The target was a C-type lectin domain-containing protein from Acanthomorphata, the spiny-rayed fishes, and the sequence used may represent just one of its domains.

Target sequence: EERADVEEAQAPDKQLFLCVSPVRFSFCPDGWFKHGARCFRFVNSPMSWHNAEEYCNSLGAQLPSASNPSEYRFLQQLTQTASQTTAWLGGFYLQSRWMWIDRQGFYYANWYSQATATSYPCIYLNSNKGWSNANCNTNLRFICSVSPGSC

Starting design, a 94-residue helical minibinder: GVREAYREIVRIAREDPVGNAREIARRIGELYRELEEAVSRSDSEEVHYTLRLVLFYYRYFQELVASGASPDEIVRALRRVLASIRELVDLLEQ

Here is the predicted structure of the unmutated complex.
């Protein structure tokens, strides 16, 4: 079994998000849902935060940020539609900062509860409350997101 | 340089990623310090952000090695830290 950086770029799935023609119509692939300029997919397989991020990356996507109330509400609705109450988001804590793995700025916060960040450095959404943090090894379902700018 | 150090770590990982995990972790730590120094000379937010990702994935990999996690978890964590290092080295060479 190949390890390390041995052509982890053998993921042609990134071509699923080609920006062939940026018309105002939806261009998210089947099973992905558009909100704003992004496509989102709920993955109903519980994984650690790290394994979930790796799974999203294999699809050319990332664990999502929630940068405003409308976006967080959409993610909650997606989670509810999947009949789940929680899902990993792409928020993580490092060196006294919360950050989003998809590189969005962490300016909006909607904490329902926040445990000690150094012990619980990964953010998950609650489908009917603000988000919380947990140990990154906890197995939760998750959402993947992709930006059309990756074309 | 950092590219050569990265390639040597990849070579060691290909031979036996689990058996060499502690040596790999040590070498990544040495490479991280070199990367940190190189990044300190850049004003690019993307470069600095990517260095933080390297540290985040590196600490997770170290934790799994120290705790004796399953071989599959160790390999997947190693892939993530090495992918982030590759991204950072690529950015620094632009």
């Amino acid at each position: 079994e190949e390890r390390a950086d041995v052509e982890e770029a053998q993921a042609p799935d990134k071509q699923l998000f080609l920006c062939v023609s940026p018309v105002r119509f939806s261009f998210c692939p089947d099973g992905w849902f558009k909100h704003g300029a992004r496509c989102f997919r709920f993955v109903n397989s519980p994984m650690s935060w790290h394994n979930a991020e790796e799974y999203c990356n294999s699809l050319g996507a990332q664990l999502p940020s929630a940068s405003n109330p409308s976006e967080y509400r959409f993610l909650q609705q997606l989670t509810q539609t999947a009949s789940q109450t929680t899902a990993w988001l792409g928020g993580f804590y490092l060196q006294s900062r919360w950050m989003w793995i998809d590189r969005q700025g962490f300016y909006y916060a909607n904490w329902y509860s926040q445990a000690t960040a150094t012990s619980y450095p990964c953010i998950y959404l609650n489908s009917n409350k603000g988000w919380s943090n947990a140990n990154c090894n906890t197995n939760l379902r998750f959402i993947c997101s992709v930006s059309p700018g990756s074309c | 340089g950092v590219r050569e150090a990265y390639r040597e770590i990849v070579r060691i990982a290909r031979e036996d990623p689990v058996g060499n995990a502690r040596e790999i972790a040590r070498r990544i730590g040495e490479l991280y310090r070199e990367l940190e120094e190189a990044v300190s000379r850049s004003d690019s937010e993307e470069v600095h952000y990517t260095l933080r990702l390297v540290l985040f994935y590196y600490r997770y990999f170290q934790e799994l090695v120290a705790s004796g996690a399953s071989p599959d978890e160790i390999v997947r964590a190693l892939r993530r830290v090495l992918a982030s290092i590759r991204e950072l080295v690529d950015l620094l060479e632009q």

The site on the target combined a helix (W49, H50, N51, E53, E54, N57), strand residues (F92, L94, R97, M99, W100) and nearby loops (S48, Q95, I101, R103, N137). The binder faced it with helices 3 and 4. Every structure and every effect on binding described here was computed from a model of the interface, not measured. Edits were always to the binder, and each design was compared with the current lead, initially the starting design.

## Design 1: Y60T+A83H

Binder Y60, on helix 3, packed against target H50, while A83, on helix 4, had no consistent contact. Y60T+A83H was predicted to be highly damaging. No reliable pose emerged. Threonine may have been too short to cover H50, but the added bulk at 83 could also have been responsible.

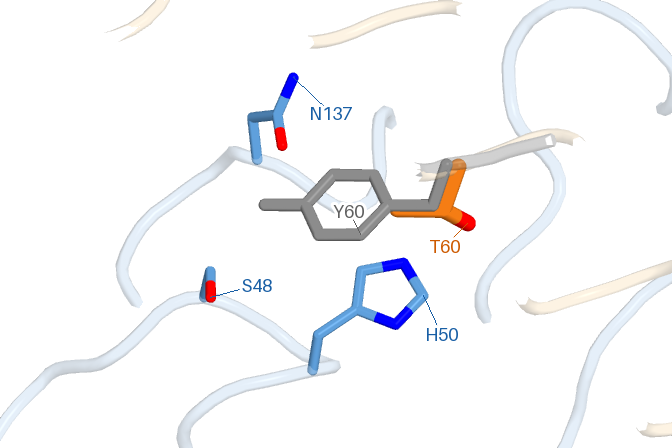
Y60T near target S48, H50 and N137, with the old side chain in gray, the new one in orange and target residues in blue. Throughout, dashed lines are the polar contacts of just the one model drawn; the description keeps to bonds found in a majority of the models.

## Design 2: Y49N

On helix 3, Y49 lay against target M99 and R103 and hydrogen-bonded to the backbone of W100 and I101. The calculation disfavored Y49N. The binder could not be placed with confidence, perhaps because the short asparagine could not reach this patch.

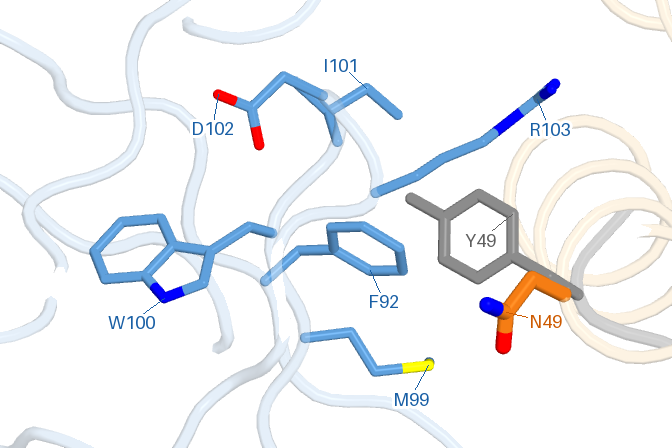
Y49N beside target F92 and M99 through R103.

## Design 3: Y49Q

Y49Q replaced the same tyrosine, which bridged target M99, W100, I101 and R103. This edit was predicted to be tolerated, with no gain to displace the current lead. Glutamine only grazed target R103, the pose shifted, and binder F56 came off target L94. The ring thus seemed dispensable, though the contacts did not explain why glutamine fared better than asparagine.

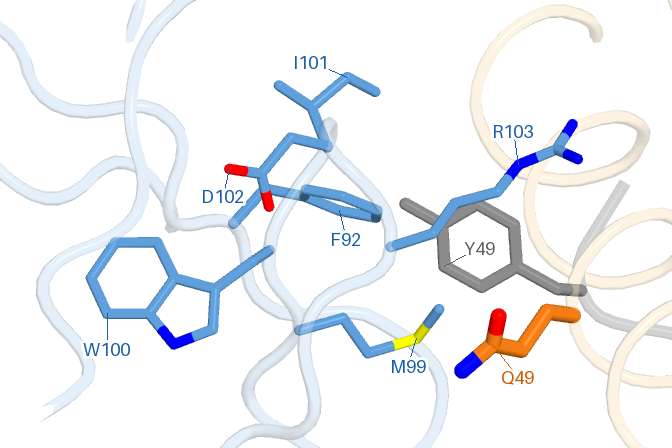
Y49Q beside target F92 and M99 through R103.

## Design 4: R76H+R86H

On helix 4, R76 hydrogen-bonded to target N51 and rested on E54, whereas R86 had no stable partner. R76H+R86H ranked far worse and gave no dependable pose. Losing a long, positive side chain beside target E54 was a plausible cause, although neither edit was tested alone.

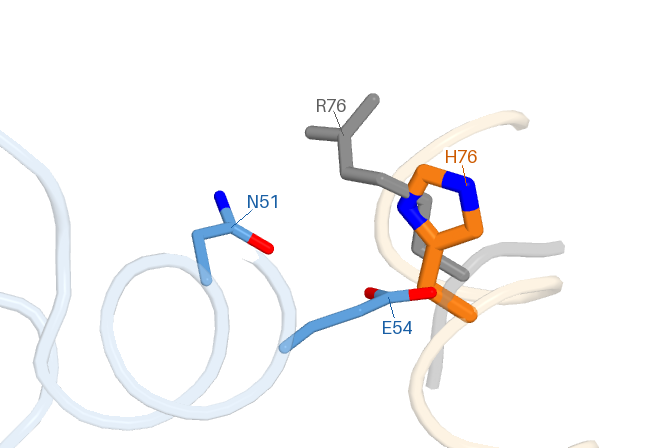
R76H next to target N51 and E54.

## Design 5: V75I+E87K

Both positions were on helix 4, where V75 brushed target R3 and E87 formed a salt bridge with target R103. V75I+E87K left predicted binding about unchanged and was not kept. I75 made no lasting contact, and K87 put a positive charge near target R103. That this reversal was tolerated suggested the salt bridge contributed little.

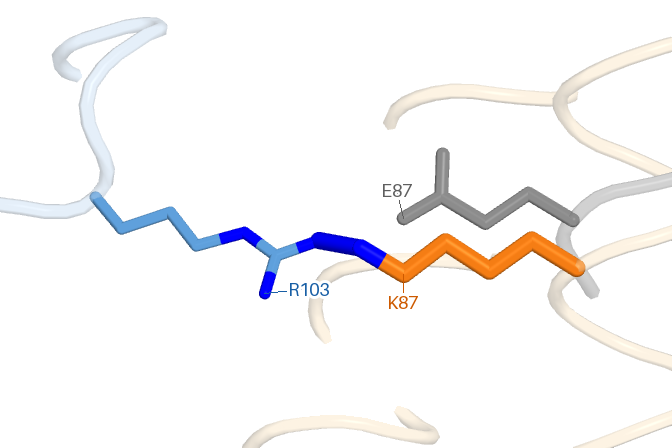
E87K opposite target R103.

## Design 6: Y60R

Y60R changed only the tyrosine that packed on target H50. It was predicted to strengthen binding and became the current lead. Arginine still lay against H50, while binder F56 lost touch with target L94. Its long side chain could plausibly preserve the packing while offering a polar tip, but the contacts did not clearly account for the gain.

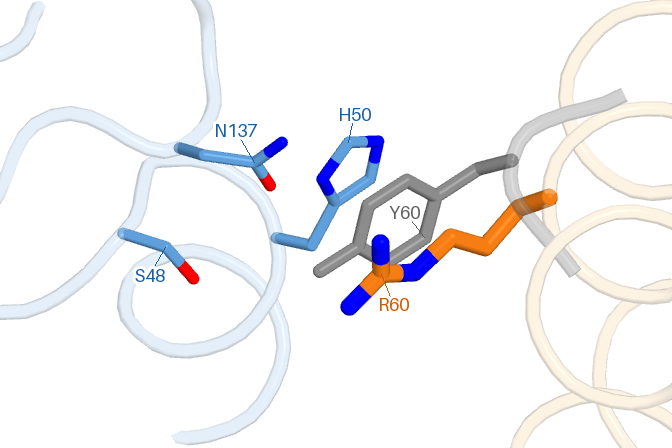
Y60R among target S48, H50 and N137.

## Design 7: L53N+E87Q

L53, on helix 3, packed on target F92, and E87 had begun as the partner of target R103. The calculation strongly disfavored L53N+E87Q, and no convincing pose was found. Since design 5 had tolerated lysine at 87, the likelier culprit was a polar asparagine against the nonpolar ring of F92.

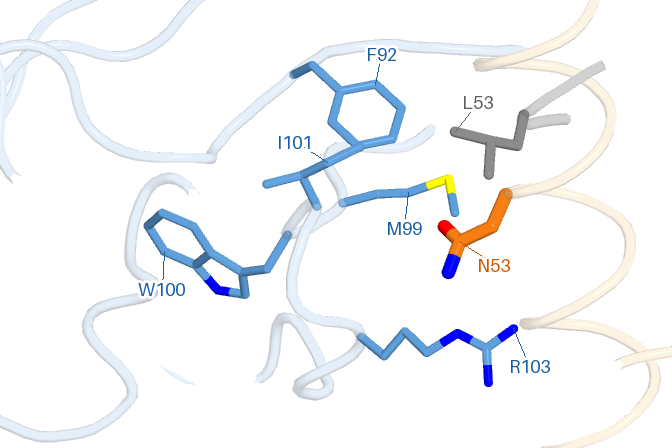
L53N near target F92, M99, W100, I101 and R103.

## Design 8: Y57F+R60V

Y57, on helix 3, packed against and hydrogen-bonded to target E53, while R60 covered target H50. Y57F+R60V was predicted to weaken binding greatly. The pose became uncertain. Phenylalanine lacked the hydroxyl for E53 and valine lacked arginine's reach, so either loss might have mattered.

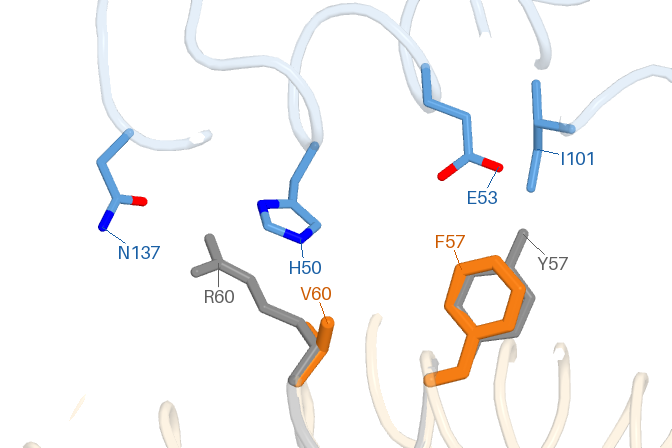
Y57F+R60V laid onto the earlier design's pose, with target H50, E53, I101 and N137.

## Design 9: Y57R

Y57R put arginine in place of the tyrosine that hydrogen-bonded to target E53. The design ranked better and took over as the current lead. R57 formed a salt bridge with E53, and binder F56 regained its packing on target L94. A charged partner probably suited this acidic part of the target helix better than a neutral hydroxyl.

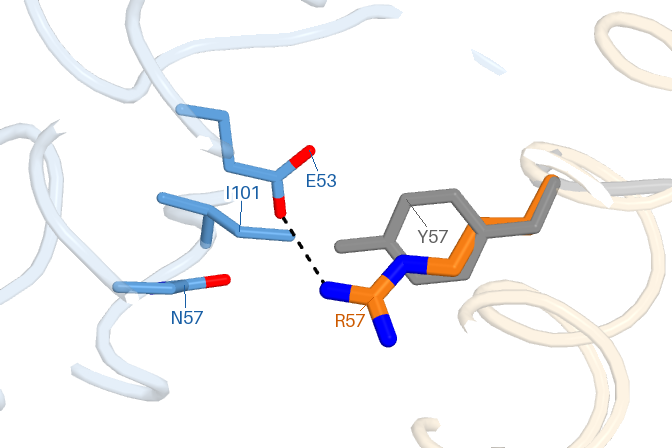
Y57R near target E53, N57 and I101, with the old binder laid onto the new pose.

## Design 10: R80V

From helix 4, R80 packed along target E53 and E54, formed a salt bridge with E53 and hydrogen-bonded to N57. R80V was predicted to be severely damaging. Valine retained only the packing on target E54, suggesting that arginine's charge and reach were what made this position valuable.

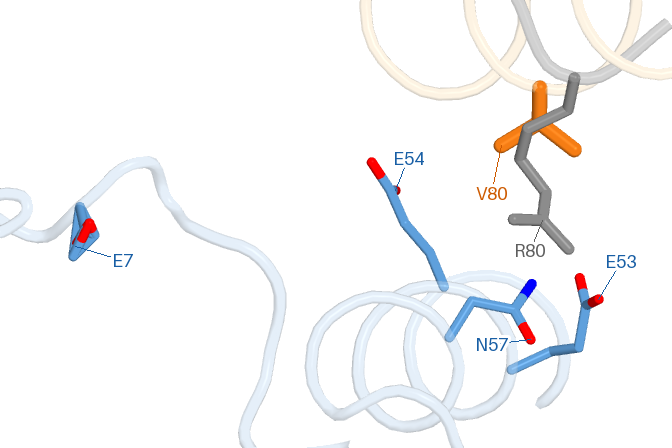
R80V with target E7, E53, E54 and N57.

## Design 11: E63L+R79M

E63, on helix 3, just reached target N137, and R79, on helix 4, rested on target E7. E63L+R79M ranked worse. L63 still skimmed N137, while M79 had no regular partner. Leucine may have been a poor neighbor for the polar amide, but the effects of the edits could not be separated.

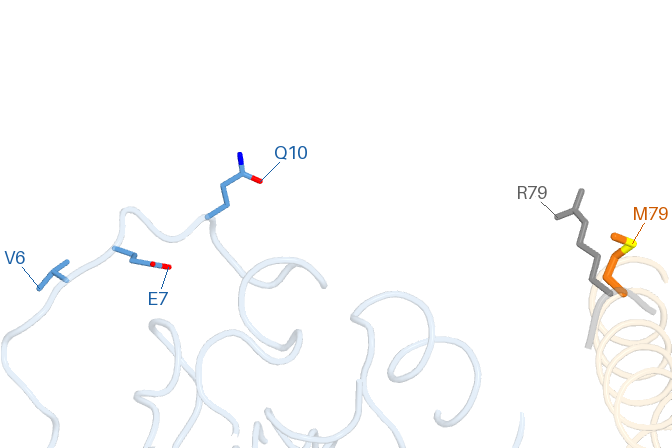
R79M near target V6, E7 and Q10.

## Design 12: F56L+R79V

F56, on helix 3, sat against target W49, H50, F92 and L94, while R79 touched target E7. The calculation favored F56L+R79V, making it the current lead. L56 packed on target W49 and F92, and V79 had no persistent contact. The pose shifted, costing binder Y49 its hydrogen bond to the target W100 backbone and binder E87 its salt bridge with target R103. A smaller nonpolar residue at 56 may have let the helix settle better, though neither edit could be credited alone.

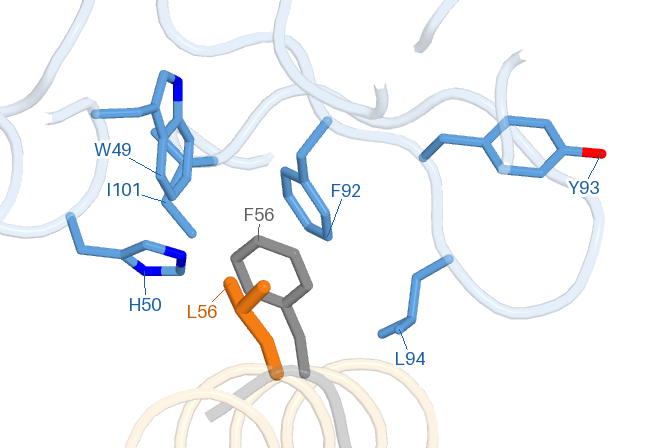
F56L among target W49, H50, F92, Y93, L94 and I101.

## Design 13: R59L

R59, on helix 3, packed against target L94. R59L was predicted to be neutral, so the current lead stayed. Leucine made only a glancing contact with L94, while binder R52 gained packing on target R97. These small changes may have offset each other.

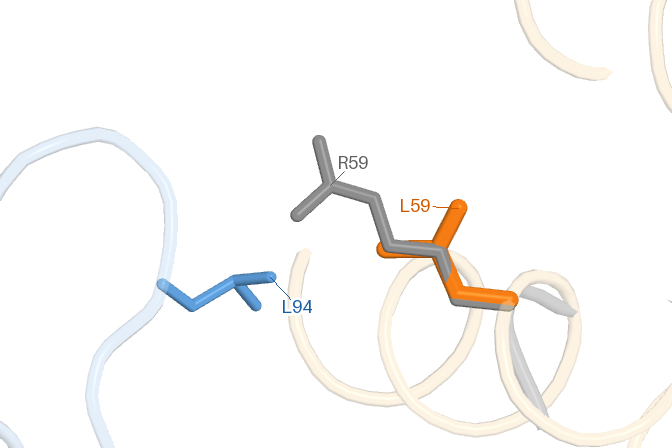
R59L beside target L94, with the old binder laid onto the new pose.

## Design 14: L56H

L56 nestled against the rings of target W49 and F92. For L56H, predicted binding weakened sharply. No trustworthy pose remained. Phenylalanine and leucine had both been accommodated here, so histidine's polarity was a more likely problem than its size.

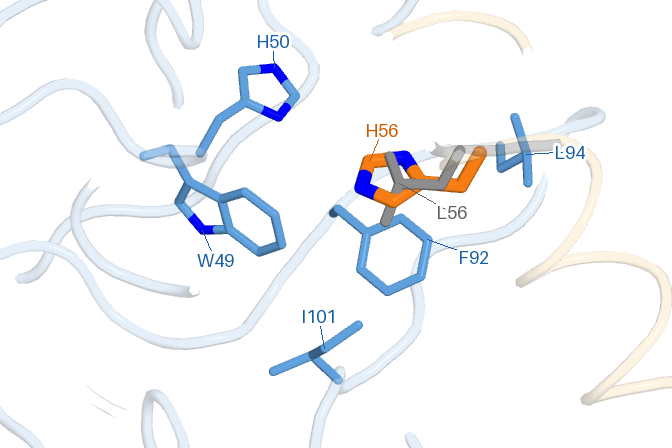
L56H among target W49, H50, F92, L94 and I101.

## Design 15: Y32L+R60P

Y32, on helix 2, lightly touched target Q95. In the current lead, R60 packed on target H50 and also hydrogen-bonded to N137. Y32L+R60P ranked much worse. L32 had no consistent contact, and although P60 still met H50, the pose moved. Binder L55 came off target L94, and binder E63 lost a hydrogen bond to target N137. Proline may have distorted helix 3, though Y32L could have contributed.

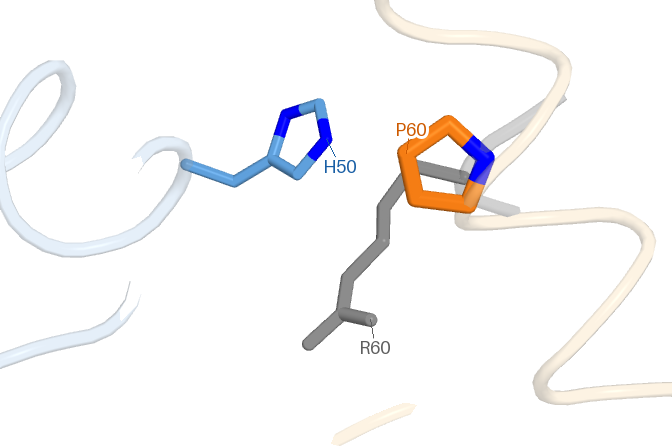
R60P beside target H50, with the old binder laid onto the new pose.

## Design 16: R60E+R76Q

R60 engaged target H50 and N137, and R76 now formed a salt bridge with target E54. R60E+R76Q was heavily disfavored by the calculation, with no credible pose. Together the edits removed positive charge and added negative charge facing an acidic target helix, which probably made the surfaces less compatible.

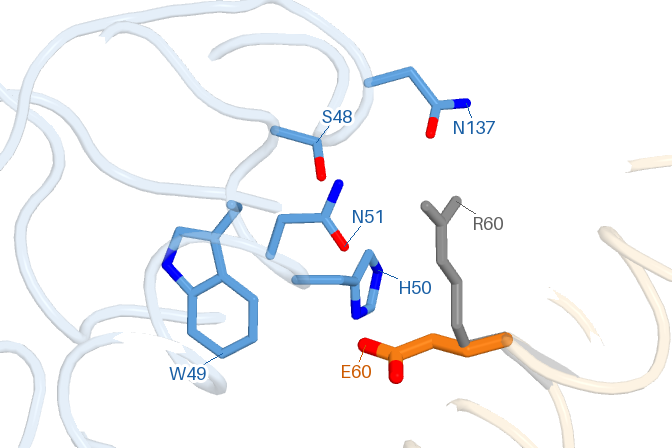
R60E laid onto the earlier design's pose, with target S48, W49, H50, N51 and N137.

## What the predictions favored

The best overall was design 12, carrying F56L+Y57R+R60R79V's edits in full: F56L+Y57R+Y60R+R79V. It ranked far better than the starting design, and its interface was predicted with confidence.

Final design: GVREAYREIVRIAREDPVGNAREIARRIGELYRELEEAVSRSDSEEVHYTLRLVLLRYRRFQELVASGASPDEIVRALVRVLASIRELVDLLEQ

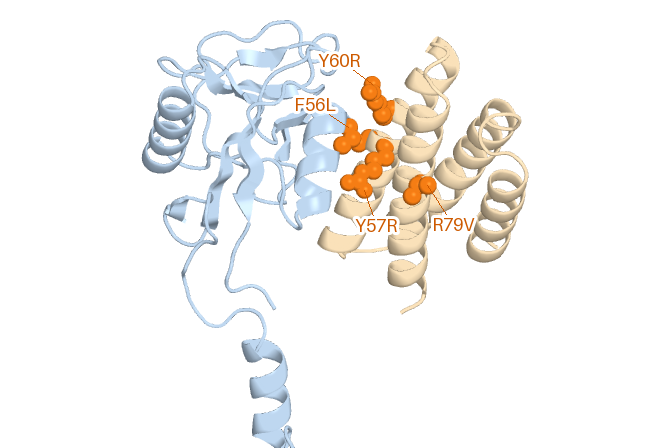
The final complex, with the target in pale blue, the binder in pale orange and side chains that differ from the start as orange spheres.

The predictions favored long, positive side chains facing the target helix: binder R57 and R80 at target E53, and R76 at E54. The evidence was clearest for 57 and 80, which were each edited alone. Arginine was also preferred at binder 60, where it lay on target H50 and hydrogen-bonded to N137, as did binder E63. Designs with threonine, valine, proline or glutamate at 60 all ranked far worse, though each carried a second edit.

Against target W49 and F92, the calculation favored a nonpolar residue at binder 56, with leucine in the best design. Binder L55 and R59 covered target L94, and Y49 and R52 met the patch around target M99, I101 and R103. There was some latitude at binder 49 (glutamine, but not asparagine), 59 and 87. The predictions argued against polar residues at binder 56 and probably 53, and against shortening or neutralizing the arginines that faced the target's acidic helix.